Mutating a minibinder against a DUF222 protein

The target was a DUF222 domain-containing protein from Chloroflexota, or possibly one domain of it. Its site combined helical surfaces with an arginine-rich loop, and the binder was an 88-residue minibinder that met it mainly through beta strands. Every structure and outcome here reflects how a prediction model saw the interface, and none was measured in a laboratory.

Target sequence: MTVKERSQDLNMVVEIVREHLFAHLDDSDLCKDMCAVIAINLRRIHEDTEKSANAWDKRAYHSKADALRREMSWALPMAQLAESLAYNARRFTAEDLDRLMDMLPDAYEMPKRPRFRNVEVMRGAAAAARQTLLRKR

Starting binder: QVEFKLTPDKEDQEVTVDDDNPIVRLFLNPSEGQAMIMFSKFDEETNEYISYIFFISLSEFRKSLDENGEAELRVYLDDDEPKPEFIQ

A model of the two together, with the target as the first chain:
């Protein structure tokens, strides 16, 4: 996974959390589908972080490995929260959104242009990703 | 438009949807008879990447597999509602 690909995955997450979930709080099913997309992207980011950090450790660049793990340590816990909201919550609430927002580092700014032309493209994502996400726990 | 080949056997597949974005992600949902496709492609008009999520029929996907176990898809990303179609 390149730095560019990681940035694209992260931009999808930031856009959903900072704009789309709030705009659609009245549609819990769509919000759960958005949470599944969040979890997909953050799991991939976490896996890439571990792969990169392990490669640095093998080359004895332990300080770089540790710094990367610390920088990205938020990704897996936030992915796990998003998975729980997608599959275990009865409803998606404003409090759930606040929990997601608190986990996303403030340094990640909203993309200047939308990554999604229409948020309805995410409808059904929780069902489609369920087996993959639950298997990766 | 973009054209690419997918196999149902891999989740992350390196396919060239453009010169710079080689990965298409695939999620299978057999209980609903669907697969979800996720990728991003650079948009020259906005000078940024656009994220795409598509759902395709699993039965059509399996019927469209060639002798190598791959199906070829085409999508016109400039359409108002782009939808992938299997190439015969």
């Amino acid at each position: 996974m390149t730095v560019k690909e990681r940035s694209q995955d992260l931009n999808m997450v930031v856009e959903i959390v900072r704009e789309h979930l709030f705009a659609h709080l009245d549609d819990s099913d769509l919000c759960k589908d958005m949470c599944a997309v969040i979890a997909i992207n953050l799991r991939r980011i976490h896996e890439d972080t571990e792969k990169s950090a392990n490669a640095w450790d093998k080359r004895a660049y332990h300080s770089k490995a540790d710094a990367l793990r610390r920088e990205m340590s938020w990704a897996l816990p936030m992915a796990q929260l998003a998975e729980s909201l997608a599959y275990n919550a009865r409803r998606f609430t404003a409090e759930d959104l606040d929990r997601l927002m608190d986990m996303l580092p403030d340094a990640y700014e909203m993309p200047k242009r939308p990554r999604f032309r229409n948020v309805e493209v995410m409808r059904g994502a929780a069902a489609a990703a369920r087996q993959t996400l639950l298997r990766k726990r | 438009q973009v054209e690419f080949k997918l196999t149902p056997d891999k989740e992350d597949q390196e396919v060239t949807v453009d010169d710079d974005n080689p990965i298409v992600r695939l999620f299978l949902n057999p209980s609903e008879g669907q697969a979800m496709i996720m990728f991003s492609k650079f948009d020259e008009e906005t000078n940024e990447y656009i994220s795409y999520i598509f759902f395709i029929s699993l039965s059509e996907f399996r019927k469209s597999l060639d002798e190598n176990g791959e199906a070829e898809l085409r999508v016109y990303l400039d359409d108002d509602e782009p939808k992938p179609e299997f190439i015969q």

Each mutant was made from the best design so far, the incumbent, and compared with it. Mutations were always in the binder.

The first mutant combined Asp43 to Leu with Glu48 to Ile. Asp43 grazed target Arg117, while Glu48 lay against target Arg113 and formed a salt bridge with Arg115. The predicted result was a large loss of affinity. No reliable pose emerged. Removing two acids beside a positive loop plausibly cost attraction, though their effects could not be separated.

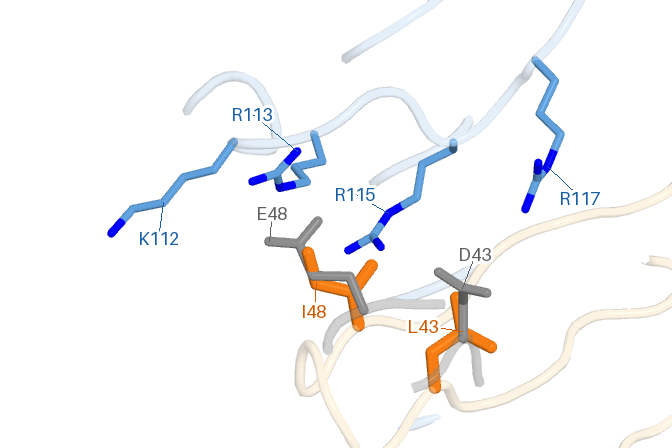
Asp43 to Leu and Glu48 to Ile, overlaid on the earlier pose near target Arg113, Arg115 and Arg117, with old side chains gray, new ones orange and target residues blue. Dashes in these pictures mark polar contacts in a single prediction; some don't hold up in repeat predictions, and the text doesn't count them.

Glu11 to Tyr changed a loop residue that hydrogen-bonded to target Thr132 and paired with Arg135 and Lys136. Given this mutation, the model expected diminished binding. The tyrosine merely rested on Thr132, and a neutral ring apparently could not make up for two salt bridges and a hydrogen bond.

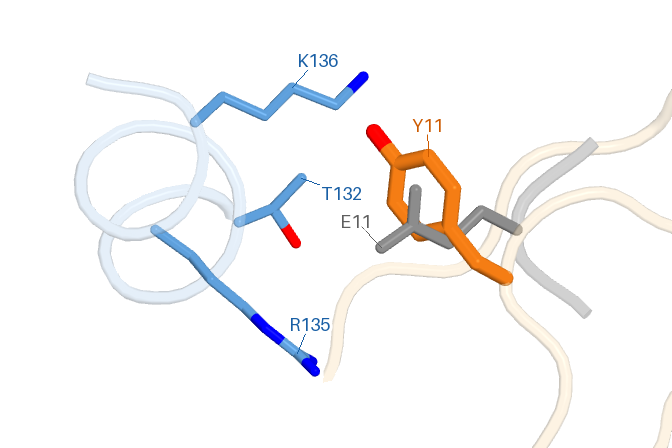
Glu11 to Tyr, with target Thr132, Arg135 and Lys136.

Asp19 to Ser came with Arg25 to Phe. Asp19 had no lasting contact, whereas Arg25, on the third strand, paired with target Asp9, hydrogen-bonded to Asn41 and lay against Arg44 despite their shared charge. This mutant was predicted to bind far worse. The model could not place it with confidence. Losing the polar contacts of Arg25 was the likelier cause, but that mutation was not tested alone.

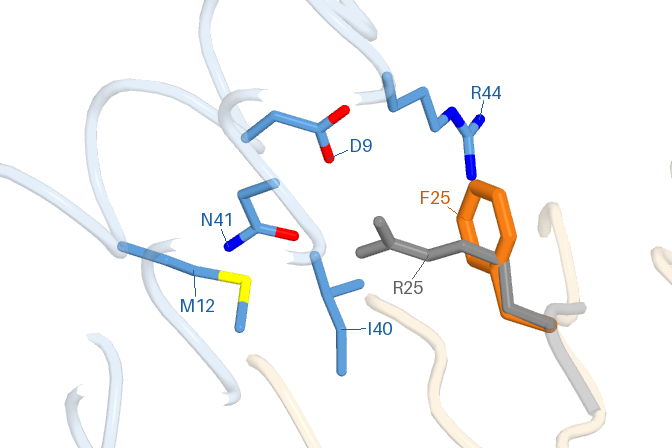
Arg25 to Phe, overlaid on the earlier pose near target Asp9, Asn41 and Arg44.

Ser40 to Glu altered a fourth-strand residue that only brushed target Gln8. Predicted affinity fell steeply. The glutamate gained a salt bridge with target Arg44 but also approached the negative Asp9. Meanwhile binder Ser51 lost its backbone hydrogen bond to target Arg115 and its packing on Phe116, and binder Ile53 left target Val121. The longer, charged side chain may have pushed the sheet out of position.

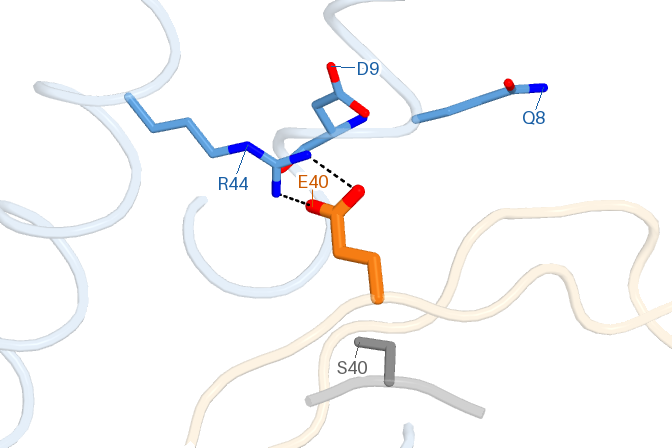
Ser40 to Glu, with target Gln8, Asp9 and Arg44.

Asp20 to Ala was paired with Phe55 to Glu. Asp20 scarcely reached target Lys4, and Phe55, on the fifth strand, covered target Arg123 and Gly124. The model expected greatly diminished binding. It found no dependable pose. Glycine leaves backbone exposed for a flat ring to cover, so losing the phenylalanine may have mattered more.

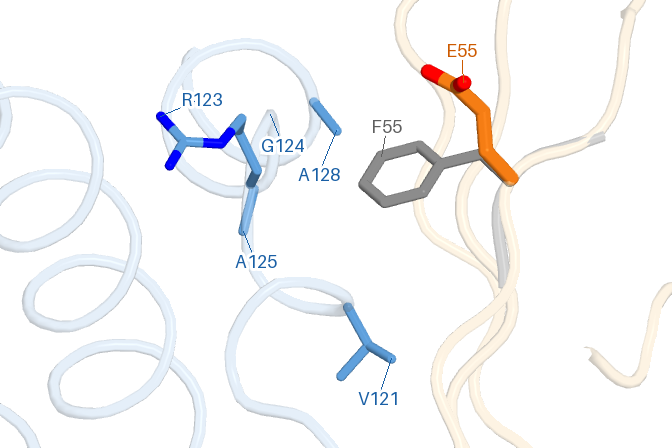
Phe55 to Glu, overlaid on the earlier pose near target Arg123, Gly124 and Ala125.

Ile50 to Asn replaced a residue in light contact with target Pro114, Arg115 and Arg117. The mutant bound much worse, according to the prediction. Asparagine only skimmed Arg115, and binder Ser51 and Ile53 lost the same contacts as in the Glu40 mutant. Isoleucine favors strand geometry more than asparagine does, so it may have held its neighbors in place.

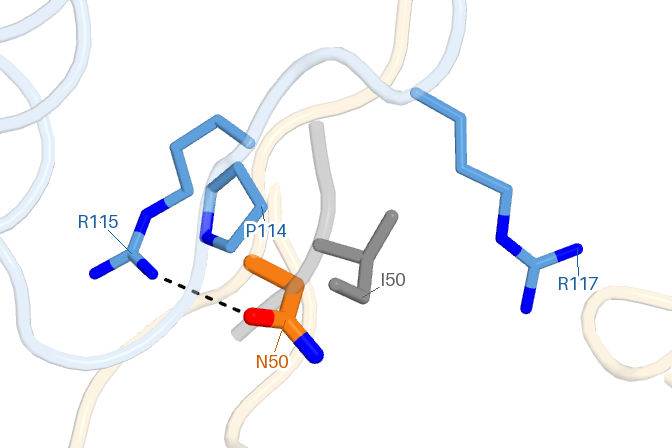
Ile50 to Asn, with target Pro114, Arg115 and Arg117.

Ile23 to Phe accompanied Thr46 to Ser. Ile23 sat at the fringe of target Glu5 and Arg44, and Thr46, in a loop, leaned on target Arg113. The pair brought a predicted loss of affinity. The phenylalanine packed against Arg44 and the serine still met Arg113, so the contacts did not explain the decline.

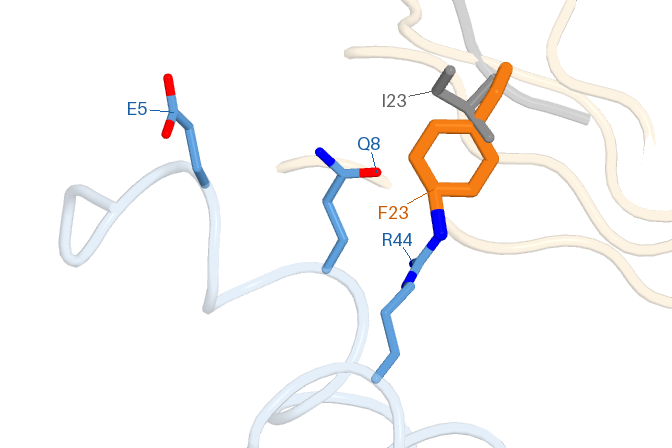
Ile23 to Phe, with target Glu5, Gln8 and Arg44.

Tyr49 to Arg changed a residue that rested on target Gln8 and made a backbone hydrogen bond to Arg115. Here the model expected weaker binding. Arginine kept the Gln8 contact, but that hydrogen bond disappeared and binder Ser51 slipped off target Phe116. Added positive charge was probably unwelcome near an arginine-rich loop.

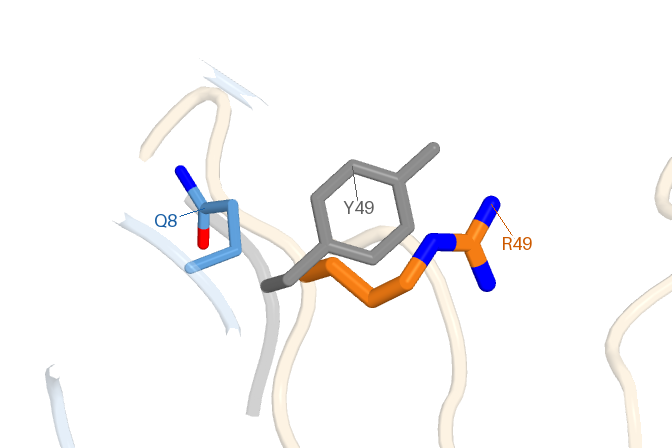
Tyr49 to Arg, with target Gln8 and the old binder overlaid on the new pose.

Asn29 to Lys altered a third-strand residue nestled against target Ala128. This variant was predicted to bind far more poorly. No trustworthy pose was found. A long, positive side chain may have fitted badly so close to the helix of an already basic site.

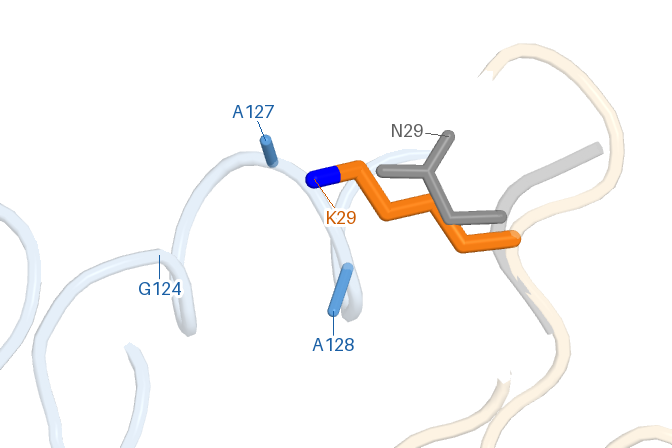
Asn29 to Lys, with target Gly124, Ala127 and Ala128.

Met36 to Gln was combined with Phe55 to Tyr. Met36, on the fourth strand, covered target Ala125 and Ala128, next to the Arg123 and Gly124 patch under Phe55. Computed affinity dropped sharply. The pose was again uncertain. Both mutations brought polar groups to a surface of small, nonpolar residues, which probably suited it poorly, though neither could be blamed alone.

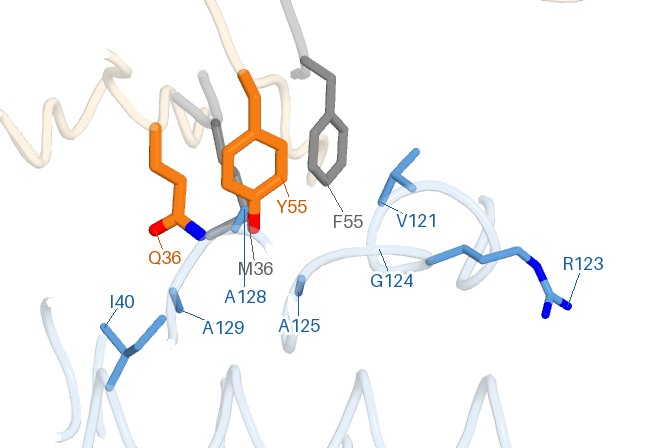
Met36 to Gln and Phe55 to Tyr, with target Arg123, Gly124, Ala125 and Ala128.

Glu48 to Phe and Tyr49 to Phe changed neighbors that contacted target Arg113 and Arg115, and Gln8 and Arg115, respectively. Given both, the model expected much weaker binding. Phe48 packed on Arg115 without the salt bridge or the Arg113 contact, while Phe49 kept the backbone hydrogen bond but left Gln8. As in the first mutant, losing the acid at 48 was a plausible contributor.

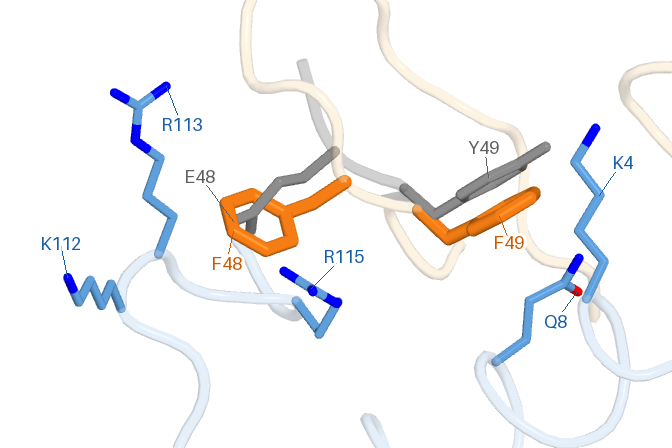
Glu48 to Phe and Tyr49 to Phe, with target Gln8, Arg113 and Arg115.

Asp12 to Tyr came with Ile53 to Pro. Asp12 had no consistent partner, and Ile53 sat against target Val121. The mutant was modelled as binding far worse. It had no convincing pose. Proline lacks a backbone NH and could have distorted the fifth strand and its hydrophobic contact, although the tyrosine might also have contributed.

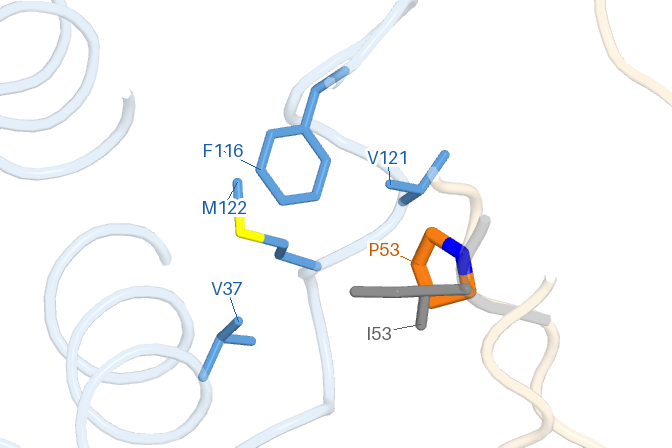
Ile53 to Pro, overlaid on the earlier pose near target Phe116, Val121 and Met122.

Asn29 to His and Ile53 to Leu revisited the contacts with target Ala128 and Val121. The prediction was a large affinity loss. The complex could not be modelled reliably. Histidine, like lysine, may have been too bulky at 29, and leucine, like proline, lacks the beta branch of isoleucine. Either change could have been responsible.

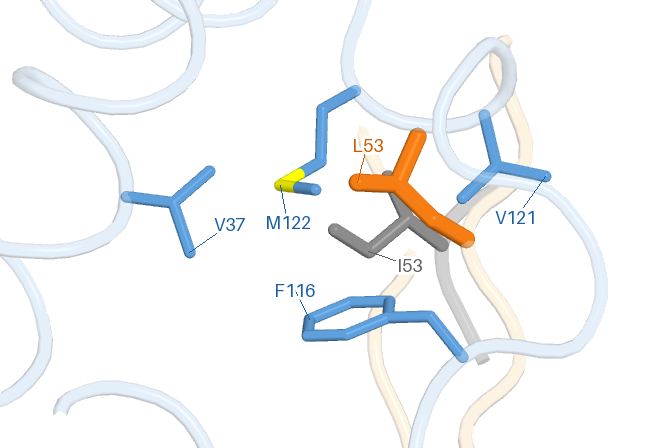
Ile53 to Leu, overlaid on the earlier pose near target Val37, Phe116 and Val121.

Ser51 to Ala removed a hydroxyl from a residue that packed against target Met12, Arg115 and Phe116 and shared a backbone hydrogen bond with Arg115. The model expected improved binding, and this mutant became the incumbent. Alanine kept that bond and the packing on Met12 and Phe116. Binder Glu48, Ile50 and Phe55 gained packing on target Arg115, Arg117 and Ala125, respectively, while Thr46 eased away from Arg113. A methyl group probably suited the greasy pocket better than a hydroxyl, letting the strand settle.

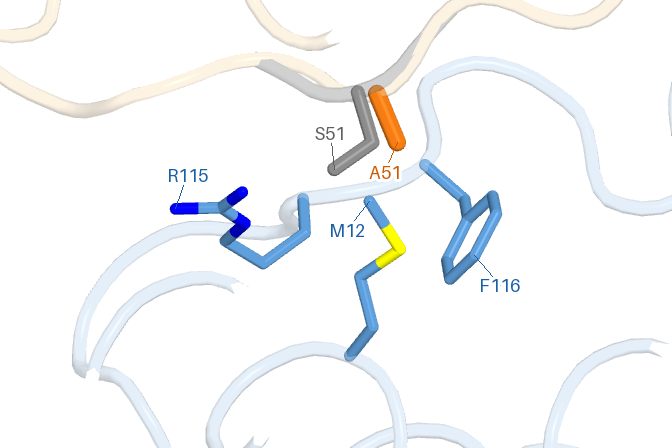
Ser51 to Ala, with target Met12, Arg115 and Phe116.

On the Ala51 background, Phe27 to Leu was paired with Tyr49 to Asp. Phe27 lay against target Ile40, Ala129 and Thr132, and Tyr49 against Gln8. The variant was predicted to bind about equally, so the incumbent stayed. Leucine kept all three contacts, and aspartate both touched and hydrogen-bonded to Gln8. Binder Glu11 and Asp12 gained salt bridges with target Lys136 and Arg44, and binder Arg25 bonded to the backbone of target Ile40, but Glu48 packed less on Arg115. Neither ring seemed essential, at least in this combination.

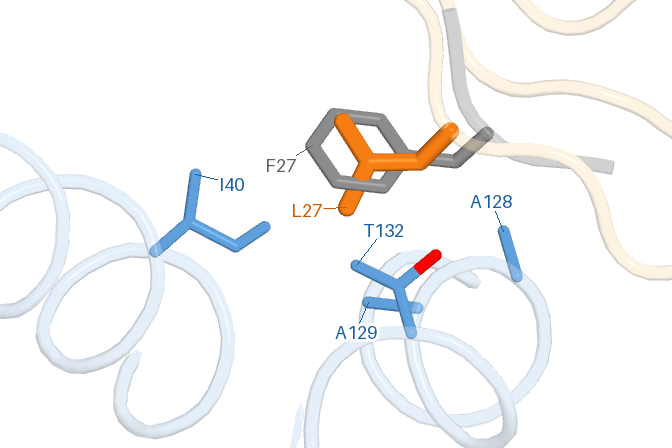
Phe27 to Leu, with target Ile40, Ala129 and Thr132.

Asp20 to Ser changed a loop residue that, in the incumbent, formed a salt bridge with target Lys4. Predicted affinity was essentially level, and the mutation was not kept. Serine made no steady contact, while binder Arg25 gained a hydrogen bond to target Asn41. The salt bridge apparently added little, which also pointed toward Phe55 as the cause of the earlier loss with Ala20.

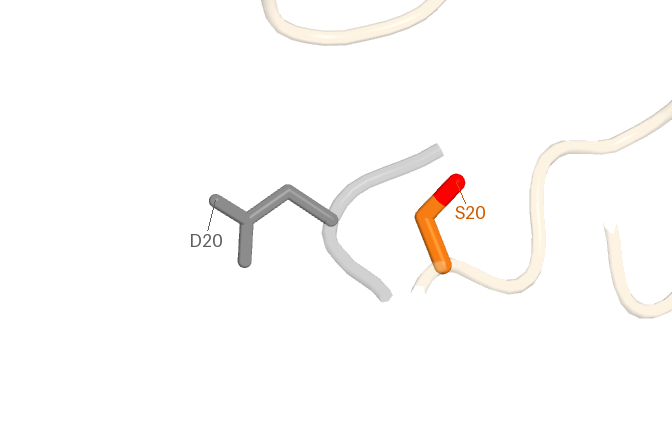
Asp20 to Ser, with the old binder overlaid on the new pose and no target residue close enough to draw.

Leu28 to Val came with Thr46 to Glu. Leu28 just reached target Ala128, and Thr46 now only grazed Arg113. Given the pair, the model expected stronger binding, and both mutations were kept. Valine lightly touched Ala128, Gln131 and Thr132, and Glu46 made a backbone hydrogen bond to Arg113. Binder Asn29 gained packing and a hydrogen bond with target Gln131, and Asp20 packed on Lys4. Valine may have steadied the third strand, and glutamate may have suited the positive loop, but the credit could not be divided.

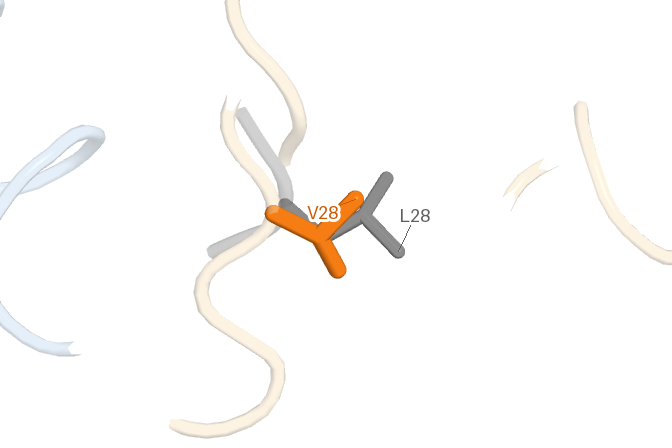
Leu28 to Val, with no target residue close enough to draw.

That mutant was the best overall. It carried Leu28 to Val, Thr46 to Glu and Ser51 to Ala, had a confidently modelled interface, and was predicted to bind far better than the start.

Final binder: QVEFKLTPDKEDQEVTVDDDNPIVRLFVNPSEGQAMIMFSKFDEEENEYIAYIFFISLSEFRKSLDENGEAELRVYLDDDEPKPEFIQ

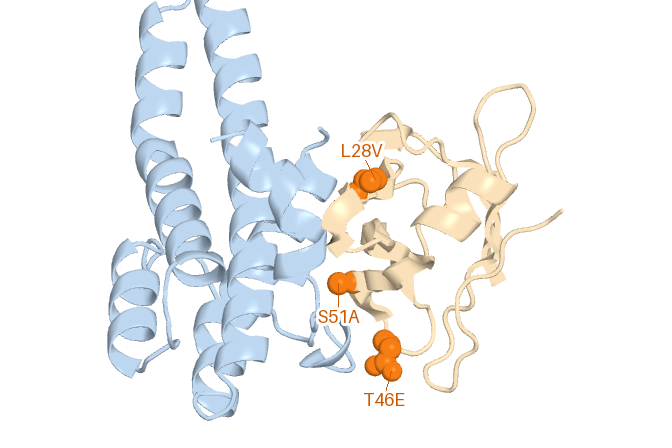
The final complex, with the target pale blue, the binder pale orange and the mutated side chains as orange spheres.

Against this target, the predictions favored a binder whose fifth strand hydrogen-bonded to the Arg115 backbone, with a small nonpolar residue at binder position 51 facing target Met12 and Phe116, and isoleucines at 50 and 53. They favored hydrophobic binder side chains at 27, 36 and 55 over target Ile40 and the stretch from Gly124 to Thr132, a compact Asn29 beside target Ala128, and retention of Arg25. Acids suited the basic edges: binder Glu11 by target Arg135 and Lys136, and probably Asp43, Glu46 and Glu48 along the arginine loop. The changes to avoid, on these predictions, were positive charge at 29 or 49, glutamate at 40, polar groups over the alanine patch, and residues likely to unsettle the fifth strand.